The starting design was a 90-residue helical minibinder against a regulator protein from Sphingomonadaceae.

Target sequence: MNTHIVADPAPHPVITLVDDDPGVRRSVQLLLRSRGYDVRSYASSTAMLADAHVLDAACLVTDYLMPELDGIAVLDALRERGWKGPAILVSAYCSPRLLERAQRQGFASVMEKPLREHFLSETVSRLIGNGGRRPVPLP

Starting binder: SEGMRRLVLAEFEEFVVRLRAEMARRRRARGGGPSSPAEKLEDTKVMFFRNEEFLNEFAARNGLSDDERDAYETELNMRLVAVVKEVFSQ

Predicted complex (target, then binder):
């Protein structure tokens, strides 16, 4: 038996993904995993906030209009719990008002649906890479 | 204030009645069957836009501070999600 049992969730950065659309969750999860990230995905803001592991996340990608709490309120809740990672807000409709509010509340980026794969993956990589480490390239 | 909150919620309920009617008309114009994923996305964008219009007009008419508007927006977003789900669940 190995004398050291590591209970790490993964050797790759973990992205928290919150969106109640299962198609969006599946496609984003596949995309980000192909780029070397682990993904914990949630159908609801309540389920996500109930999981203590979310405080370990390297980045948050959250939908704006969600049951229970919207994506801005979700970030506020994580910040109150001491989470300091970068956050990306995803919305079906991005108005100047929403962009201003999201920036004021600390989101690093706001993206309009349908998500462009290159933009999402590059943005996640840039935000996590500003923490001093580059993701391991996938084969 | 409590009186302002009661007012915004009462007007929101009237707005929701109009919003549901608009979504029903859009569904009927498309033949009345189940919405495709693209149609659902389009209708969701419309509901978002209408809600922002409603809140912008309410805030301007009643002189809401930025903090008041943000707080009401958060609460109305939660309520709007229930409307979105009802529209698509039939």
């Amino acid at each position: 038996m190995n004398t050291h049992i590591v209970a790490d969730p993964a050797p790759h950065p973990v992205i928290t993904l919150v969106d109640d659309d299962p198609g969006v969750r599946r496609s984003v999860q596949l995309l980000l995993r192909s780029r070397g990230y682990d993904v914990r995905s949630y159908a609801s803001s309540t389920a996500m906030l109930a999981d203590a592991h979310v405080l370990d996340a390297a980045c948050l990608v959250t939908d704006y209009l969600m049951p229970e709490l919207d994506g801005i309120a979700v970030l506020d809740a994580l910040r109150e719990r001491g989470w300091k990672g970068p956050a990306i807000l995803v919305s079906a409709y991005c108005s100047p008002r929403l962009l201003e509010r999201a920036q004021r509340q600390g989101f690093a980026s706001v993206m309009e649906k349908p998500l462009r794969e290159h933009f999402l993956s590059e943005t996640v990589s840039r935000l996590i890479g500003n923490g001093g480490r580059r993701p391991v390239p996938l084969p | 204030s409590e009186g302002m909150r009661r007012l915004v919620l009462a007007e929101f309920e009237e707005f929701v009645v109009r919003l549901r009617a608009e979504m029903a008309r859009r569904r009927r114009a498309r033949g009345g069957g189940p919405s495709s994923p693209a149609e659902k996305l389009e209708d969701t964008k419309v509901m978002f836009f209408r809600n922002e219009e409603f809140l912008n007009e309410f805030a301007a008419r009643n002189g809401l501070s930025d903090d008041e508007r943000d707080a009401y927006e958060t609460e109305l977003n939660m309520r709007l999600v229930a409307v979105v789900k009802e529209v698509f669940s039939q």

The binder's second helix lay against target A92 and Y93, while its third covered target L65 and presented acidic side chains to target R97, R101 and R104. All structures and binding changes here came from computational prediction, with nothing measured. Each mutant was built on the baseline, the best design up to that point.

## Mutant 1

With K45->G/F48->S/E73->Q/L80->F introduced, the predicted verdict was a large impairment. No reliable pose emerged. Previously, binder K45 had touched target A92, F48 had covered target L65 and Y93, and E73 had paired with target R97 and R101, so several supports probably went at once.

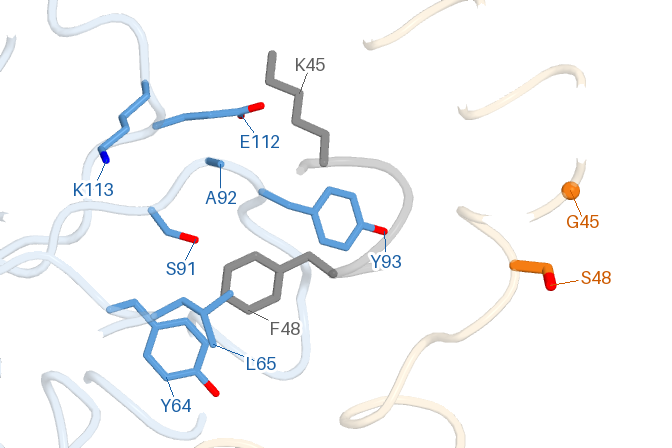
F48->S and K45->G laid onto the earlier pose near target L65, A92 and Y93, with old side chains gray, new ones orange and target residues blue. Here and below, any dashes link polar atoms that lie close in one sampled model; the text goes by what most predictions agree on, which may be fewer bonds.

## Mutant 2

E52->L/N77->F/L80->V/V81->Y weakened predicted affinity and left the binder's placement uncertain. Binder E52 and N77 had hydrogen-bonded to target S95 and Y64, respectively, which their hydrophobic replacements could not do, though no single mutation could be blamed.

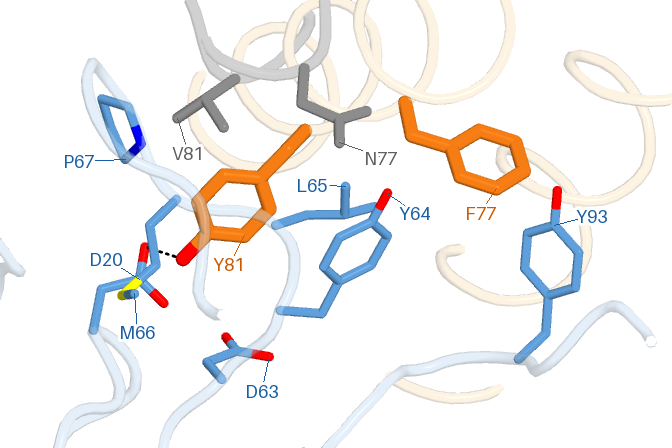
V81->Y and N77->F near target D20, Y64 and L65.

## Mutant 3

For L80->R, predicted binding was far higher. Leucine at this third-helix position had made no consistent contact, whereas arginine rested against target L65. Its long chain may have supplied packing while the charged tip stayed in water. This became the baseline.

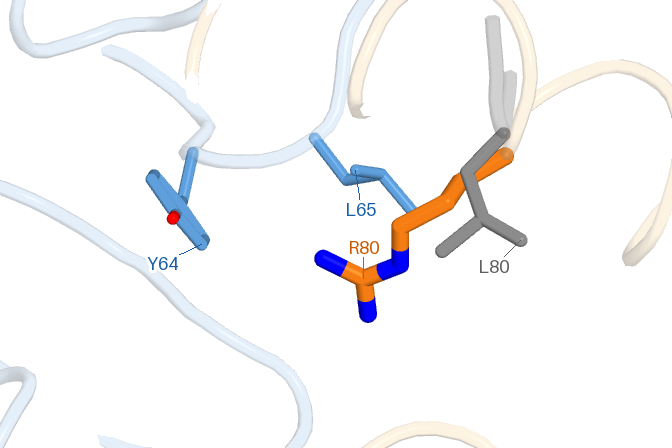
L80->R beside target Y64 and L65.

## Mutant 4

All told, the F48->L/D66->S mutant was predicted to bind more weakly. Leucine kept target Y93 but traded L65 for A92, and serine gave up binder D66's salt bridge to target R97. Either loss could have mattered.

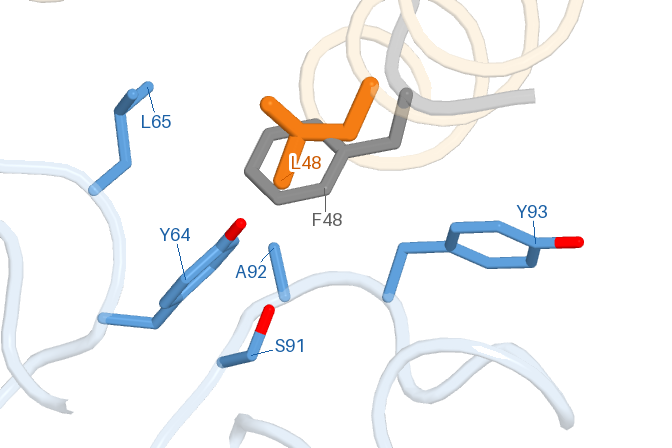
F48->L near target L65, A92 and Y93.

## Mutant 5

With F48->Q, modelled binding weakened. Glutamine still touched target L65 and Y93 and added hydrogen bonds to S91 and the backbone of A92 and Y93, but binder K45 lost its salt bridge to target E112. In this setting, the polar bonds apparently did not repay losing the aromatic ring.

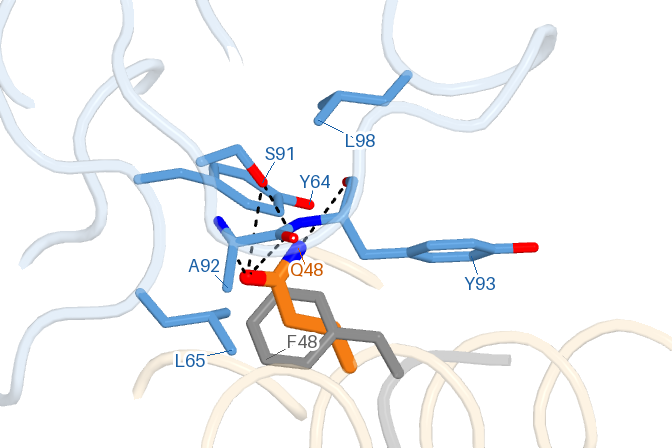
F48->Q among target L65, S91, A92 and Y93.

## Mutant 6

When L41->Q/D66->A went in, the computed verdict was little change. Glutamine settled against target P114, which leucine had only grazed, and alanine dropped the salt bridge to target R97. That bridge seemed dispensable here, unless the new packing compensated.

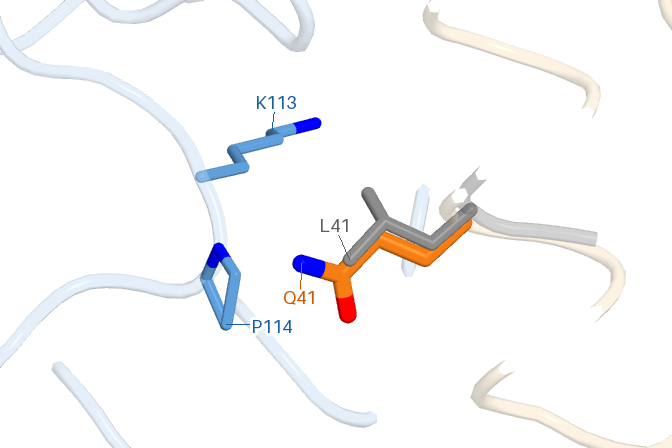
L41->Q beside target K113 and P114.

## Mutant 7

R69->E sharply weakened predicted affinity. Binder R69, on the third helix, had lain against target R97 despite their like charges. Glutamate kept that contact and added a salt bridge, an apparent gain, so the contacts did not explain the result.

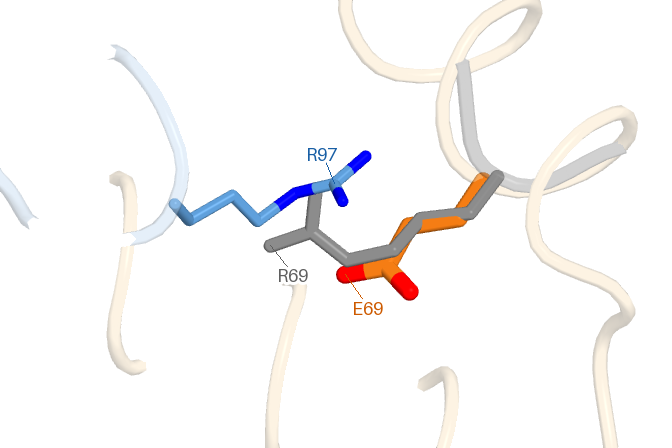
R69->E beside target R97.

## Mutant 8

For R80->L/V81->Y, predicted binding was about steady. Leucine still touched target L65. Tyrosine retained valine's contacts with the target's L65, M66 and P67 loop and added a hydrogen bond to target D20, perhaps offsetting the loss of arginine. The baseline stayed.

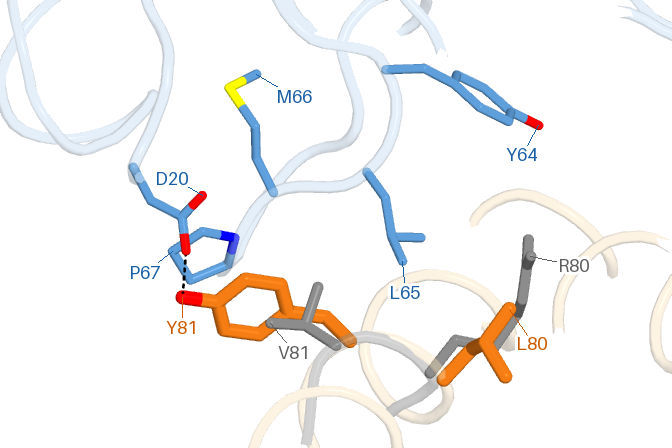
V81->Y and R80->L near target D20, L65, M66 and P67.

## Mutant 9

The E52->H mutant was expected to bind far more weakly. Glutamate on the second helix had hydrogen-bonded to target S95, while histidine merely leaned on S95 and Y93. That bond or the negative charge was probably important.

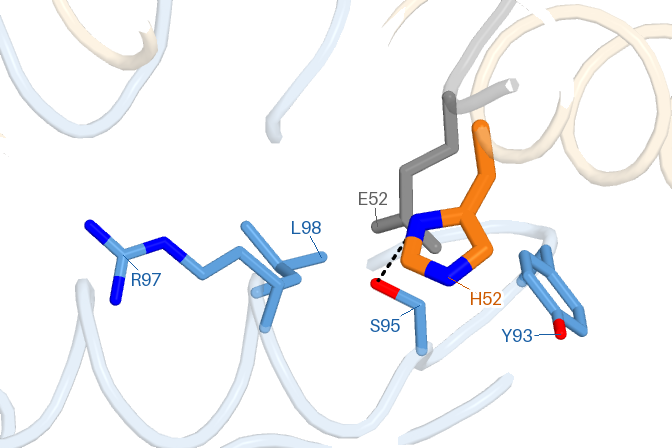
E52->H near target Y93, S95 and R97.

## Mutant 10

With L41->I/E73->N/N77->I/R80->I, predicted binding fell steeply, and no dependable pose remained. Binder E73 and N77 had both hydrogen-bonded to target Y64, with E73 also pairing with target R101. Shortening one and making the other hydrophobic plausibly broke that network, though the other mutations may have contributed.

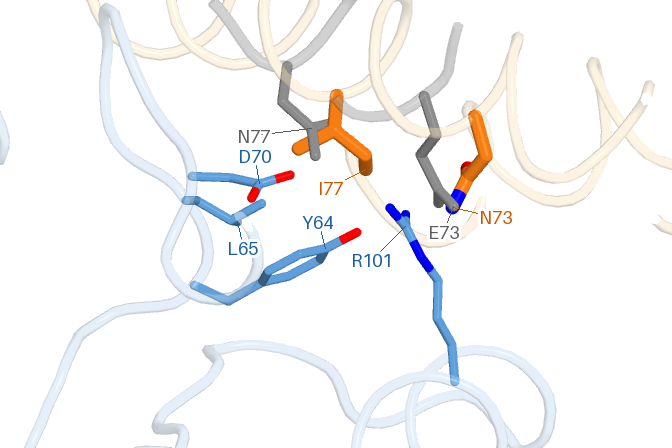
N77->I and E73->N near target Y64, D70 and R101.

## Mutant 11

Once F49->K/M78->P was introduced, the predicted verdict was improvement. Lysine lay against target Y93 as phenylalanine had, while proline gave up methionine's contact with target E68. Elsewhere, binder L41 gained packing against target K113, and binder T44 and K45 against target A92. Proline can bend a helix and may have adjusted the fit, but neither mutation was tested alone. Both entered the baseline.

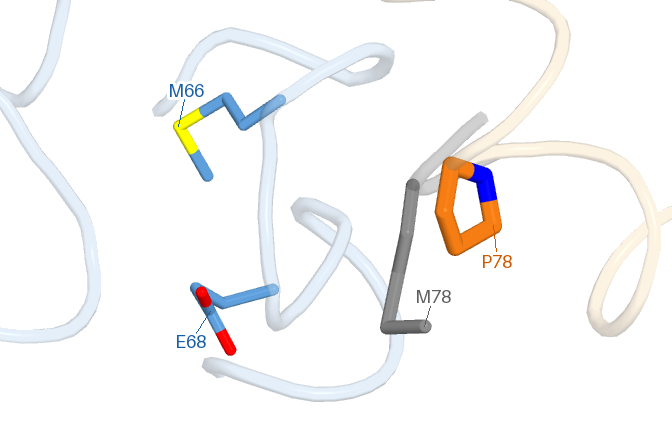
M78->P near target M66 and E68.

## Mutant 12

L41->Y/D66->E lowered computed affinity. Tyrosine added a hydrogen bond to the backbone of target K113, and glutamate reached target R104 as well as R97. However, binder K45 lost its own bond to that backbone and binder T44 left target A92, suggesting that the larger side chains disturbed existing contacts.

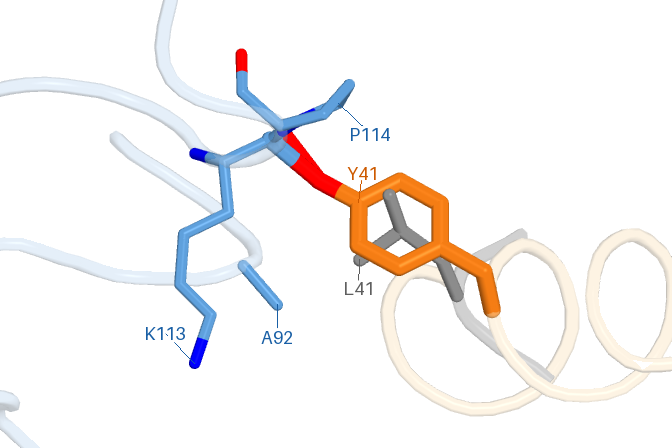
L41->Y near target A92, K113 and P114.

## Mutant 13

For G3->E/F48->L/K49->F/R80->F, predicted binding was lower. Binder position 3, on the first helix, made no lasting contact, and the other three kept their partners. Losses appeared nearby, including binder N77's packing against target L65, but the cause remained unclear.

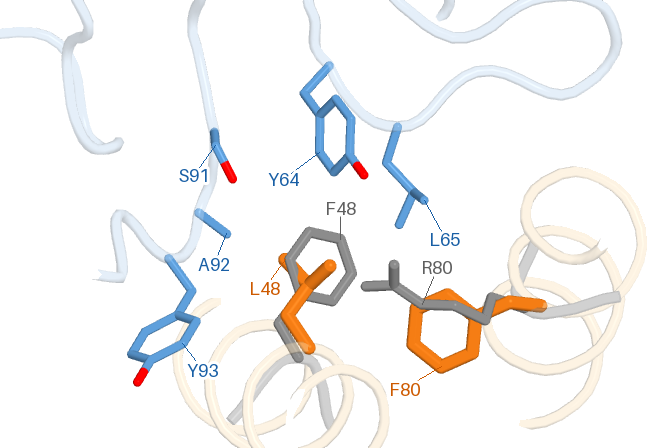
F48->L and R80->F near target L65, A92 and Y93.

## Mutant 14

Overall, the R25->E/F48->Q/R80->L/V81->H mutant was predicted to bind more strongly. Histidine kept valine's loop contacts and hydrogen-bonded to target D20, glutamine bonded to target S91, and leucine stayed on target L65. Binder E25 had no stable target contact. Since F48->Q alone had hurt earlier, histidine was a plausible but unproven contributor. All four were carried forward.

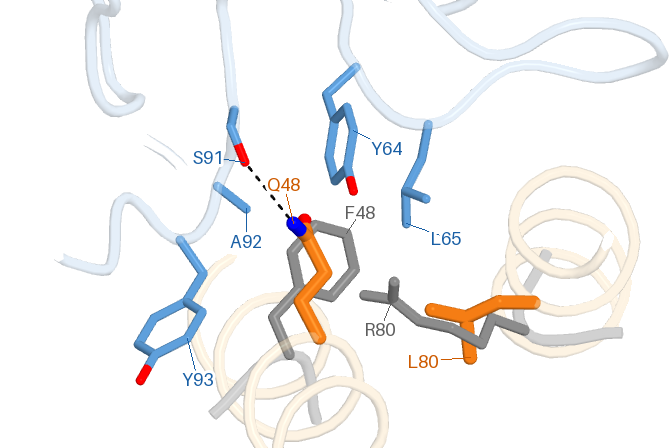
F48->Q and R80->L near target L65, S91 and Y93.

## Mutant 15

With N77->R, modelled binding weakened greatly. Arginine replaced asparagine's hydrogen bond to target D70 with a salt bridge, but brought positive charge close to target R101, and binder T74 lost its hold on target D70. The site seemed to suit a compact, neutral polar side chain.

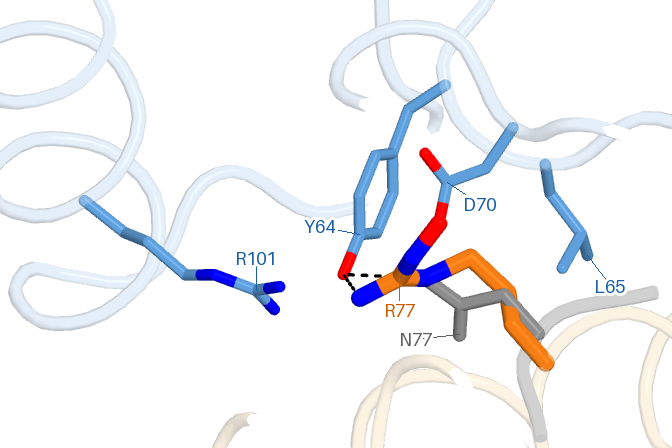
N77->R among target Y64, D70 and R101.

## Mutant 16

After N56->M/H81->R, the predicted verdict was essentially no change. Methionine made fuller contact with target R97 than asparagine had. Arginine kept the loop packing and met target D20 through a salt bridge, apparently doing much the same job as histidine.

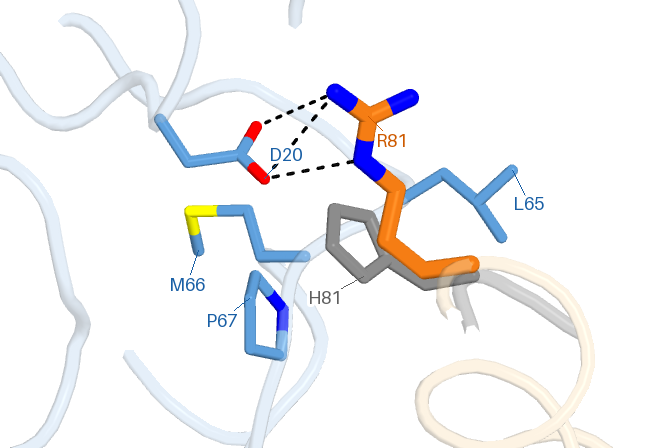
H81->R near target D20, L65, M66 and P67.

## Mutant 17

K45->R/Q48->L left predicted affinity about where it was. Arginine touched target A92 and Y93 but lacked lysine's salt bridge to target E112. Leucine exchanged the bond to target S91 for packing against Y64 and A92. Added packing may have balanced the lost polar contacts.

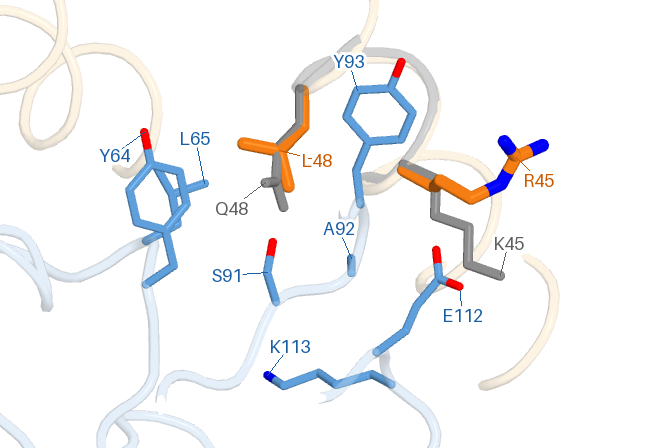
Q48->L and K45->R near target S91, A92, Y93 and E112.

## Mutant 18

For L41->I/Q48->W/K49->F/R69->Q, computed binding was far lower. Isoleucine lost leucine's contacts with target A92, K113 and P114, and binder T44 and K45 also left A92. Phenylalanine and glutamine stayed on target Y93 and R97, respectively. Bulky tryptophan, no longer bonding to target S91, may have displaced the second helix, but its effect was not isolated.

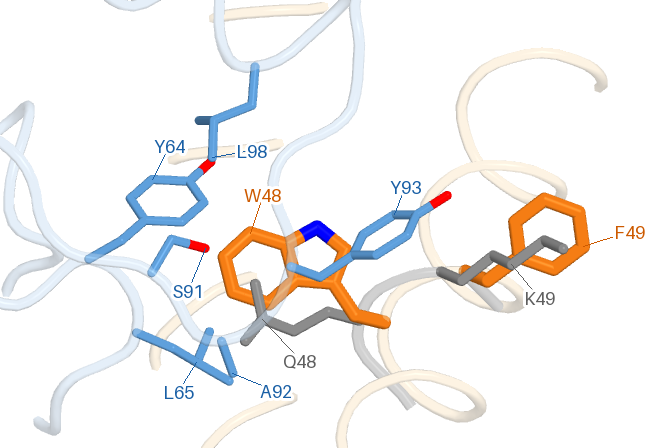
Q48->W and K49->F near target Y64, L65, S91 and Y93.

## Mutant 19

All told, the T44->E/Q48->M mutant was predicted to bind much like the baseline. Glutamate touched target A92 as threonine had, and methionine traded the bond to target S91 for packing against Y64, seemingly an even exchange. Neither was kept.

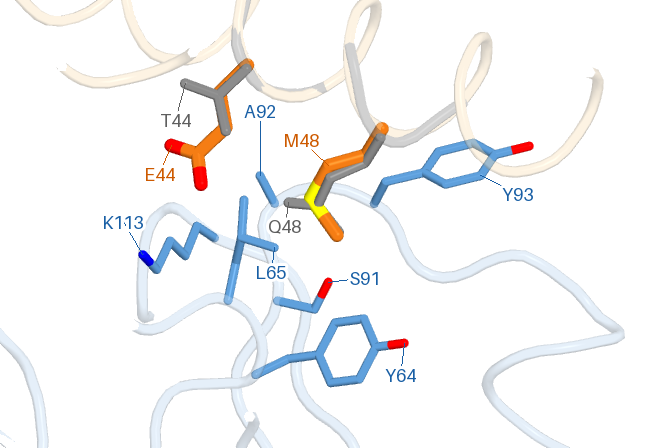
Q48->M and T44->E near target Y64, S91, A92 and Y93.

## The final design and what the target wants

Mutant 14 was the best overall, with predicted binding far better than the start. It differed by R25->E/F48->Q/F49->K/M78->P/V81->H and had a confidently modelled interface.

Final binder: SEGMRRLVLAEFEEFVVRLRAEMAERRRARGGGPSSPAEKLEDTKVMQKRNEEFLNEFAARNGLSDDERDAYETELNPRLHAVVKEVFSQ

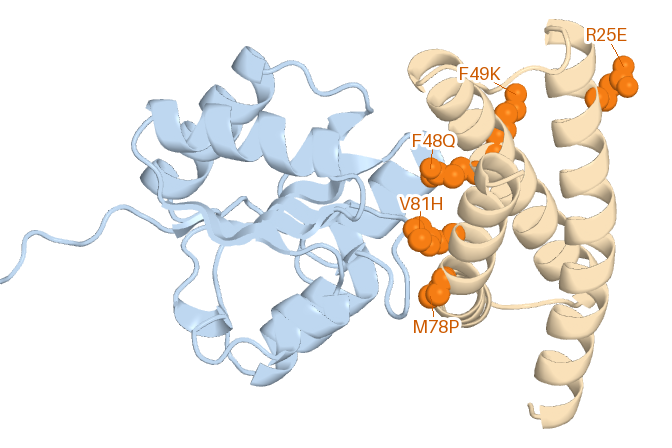
The final complex, with the target pale blue, the binder pale orange and side chains that differ from the start as orange spheres.

The predictions favored a binder that surrounded target L65 from positions 48, 77, 80 and 81. Arginine at 80 helped greatly alongside V81, while leucine served when 81 both covered the loop and reached target D20, as histidine, tyrosine and arginine did. At 48, phenylalanine beat glutamine early on, but later designs accommodated glutamine, leucine or methionine. Serine and tryptophan there appeared only in much poorer combinations.

Around that patch, the predictions favored binder L41, T44 and K45 seated against target A92, binder E52 bonding to target S95, and binder N77 bonding to target Y64 and D70. Binder K49 and P78 helped as a pair, and acidic binder D70 and E73 faced the target's arginines. The clearest mutations to avoid were E52->H, R69->E and N77->R, the last two despite forming new salt bridges.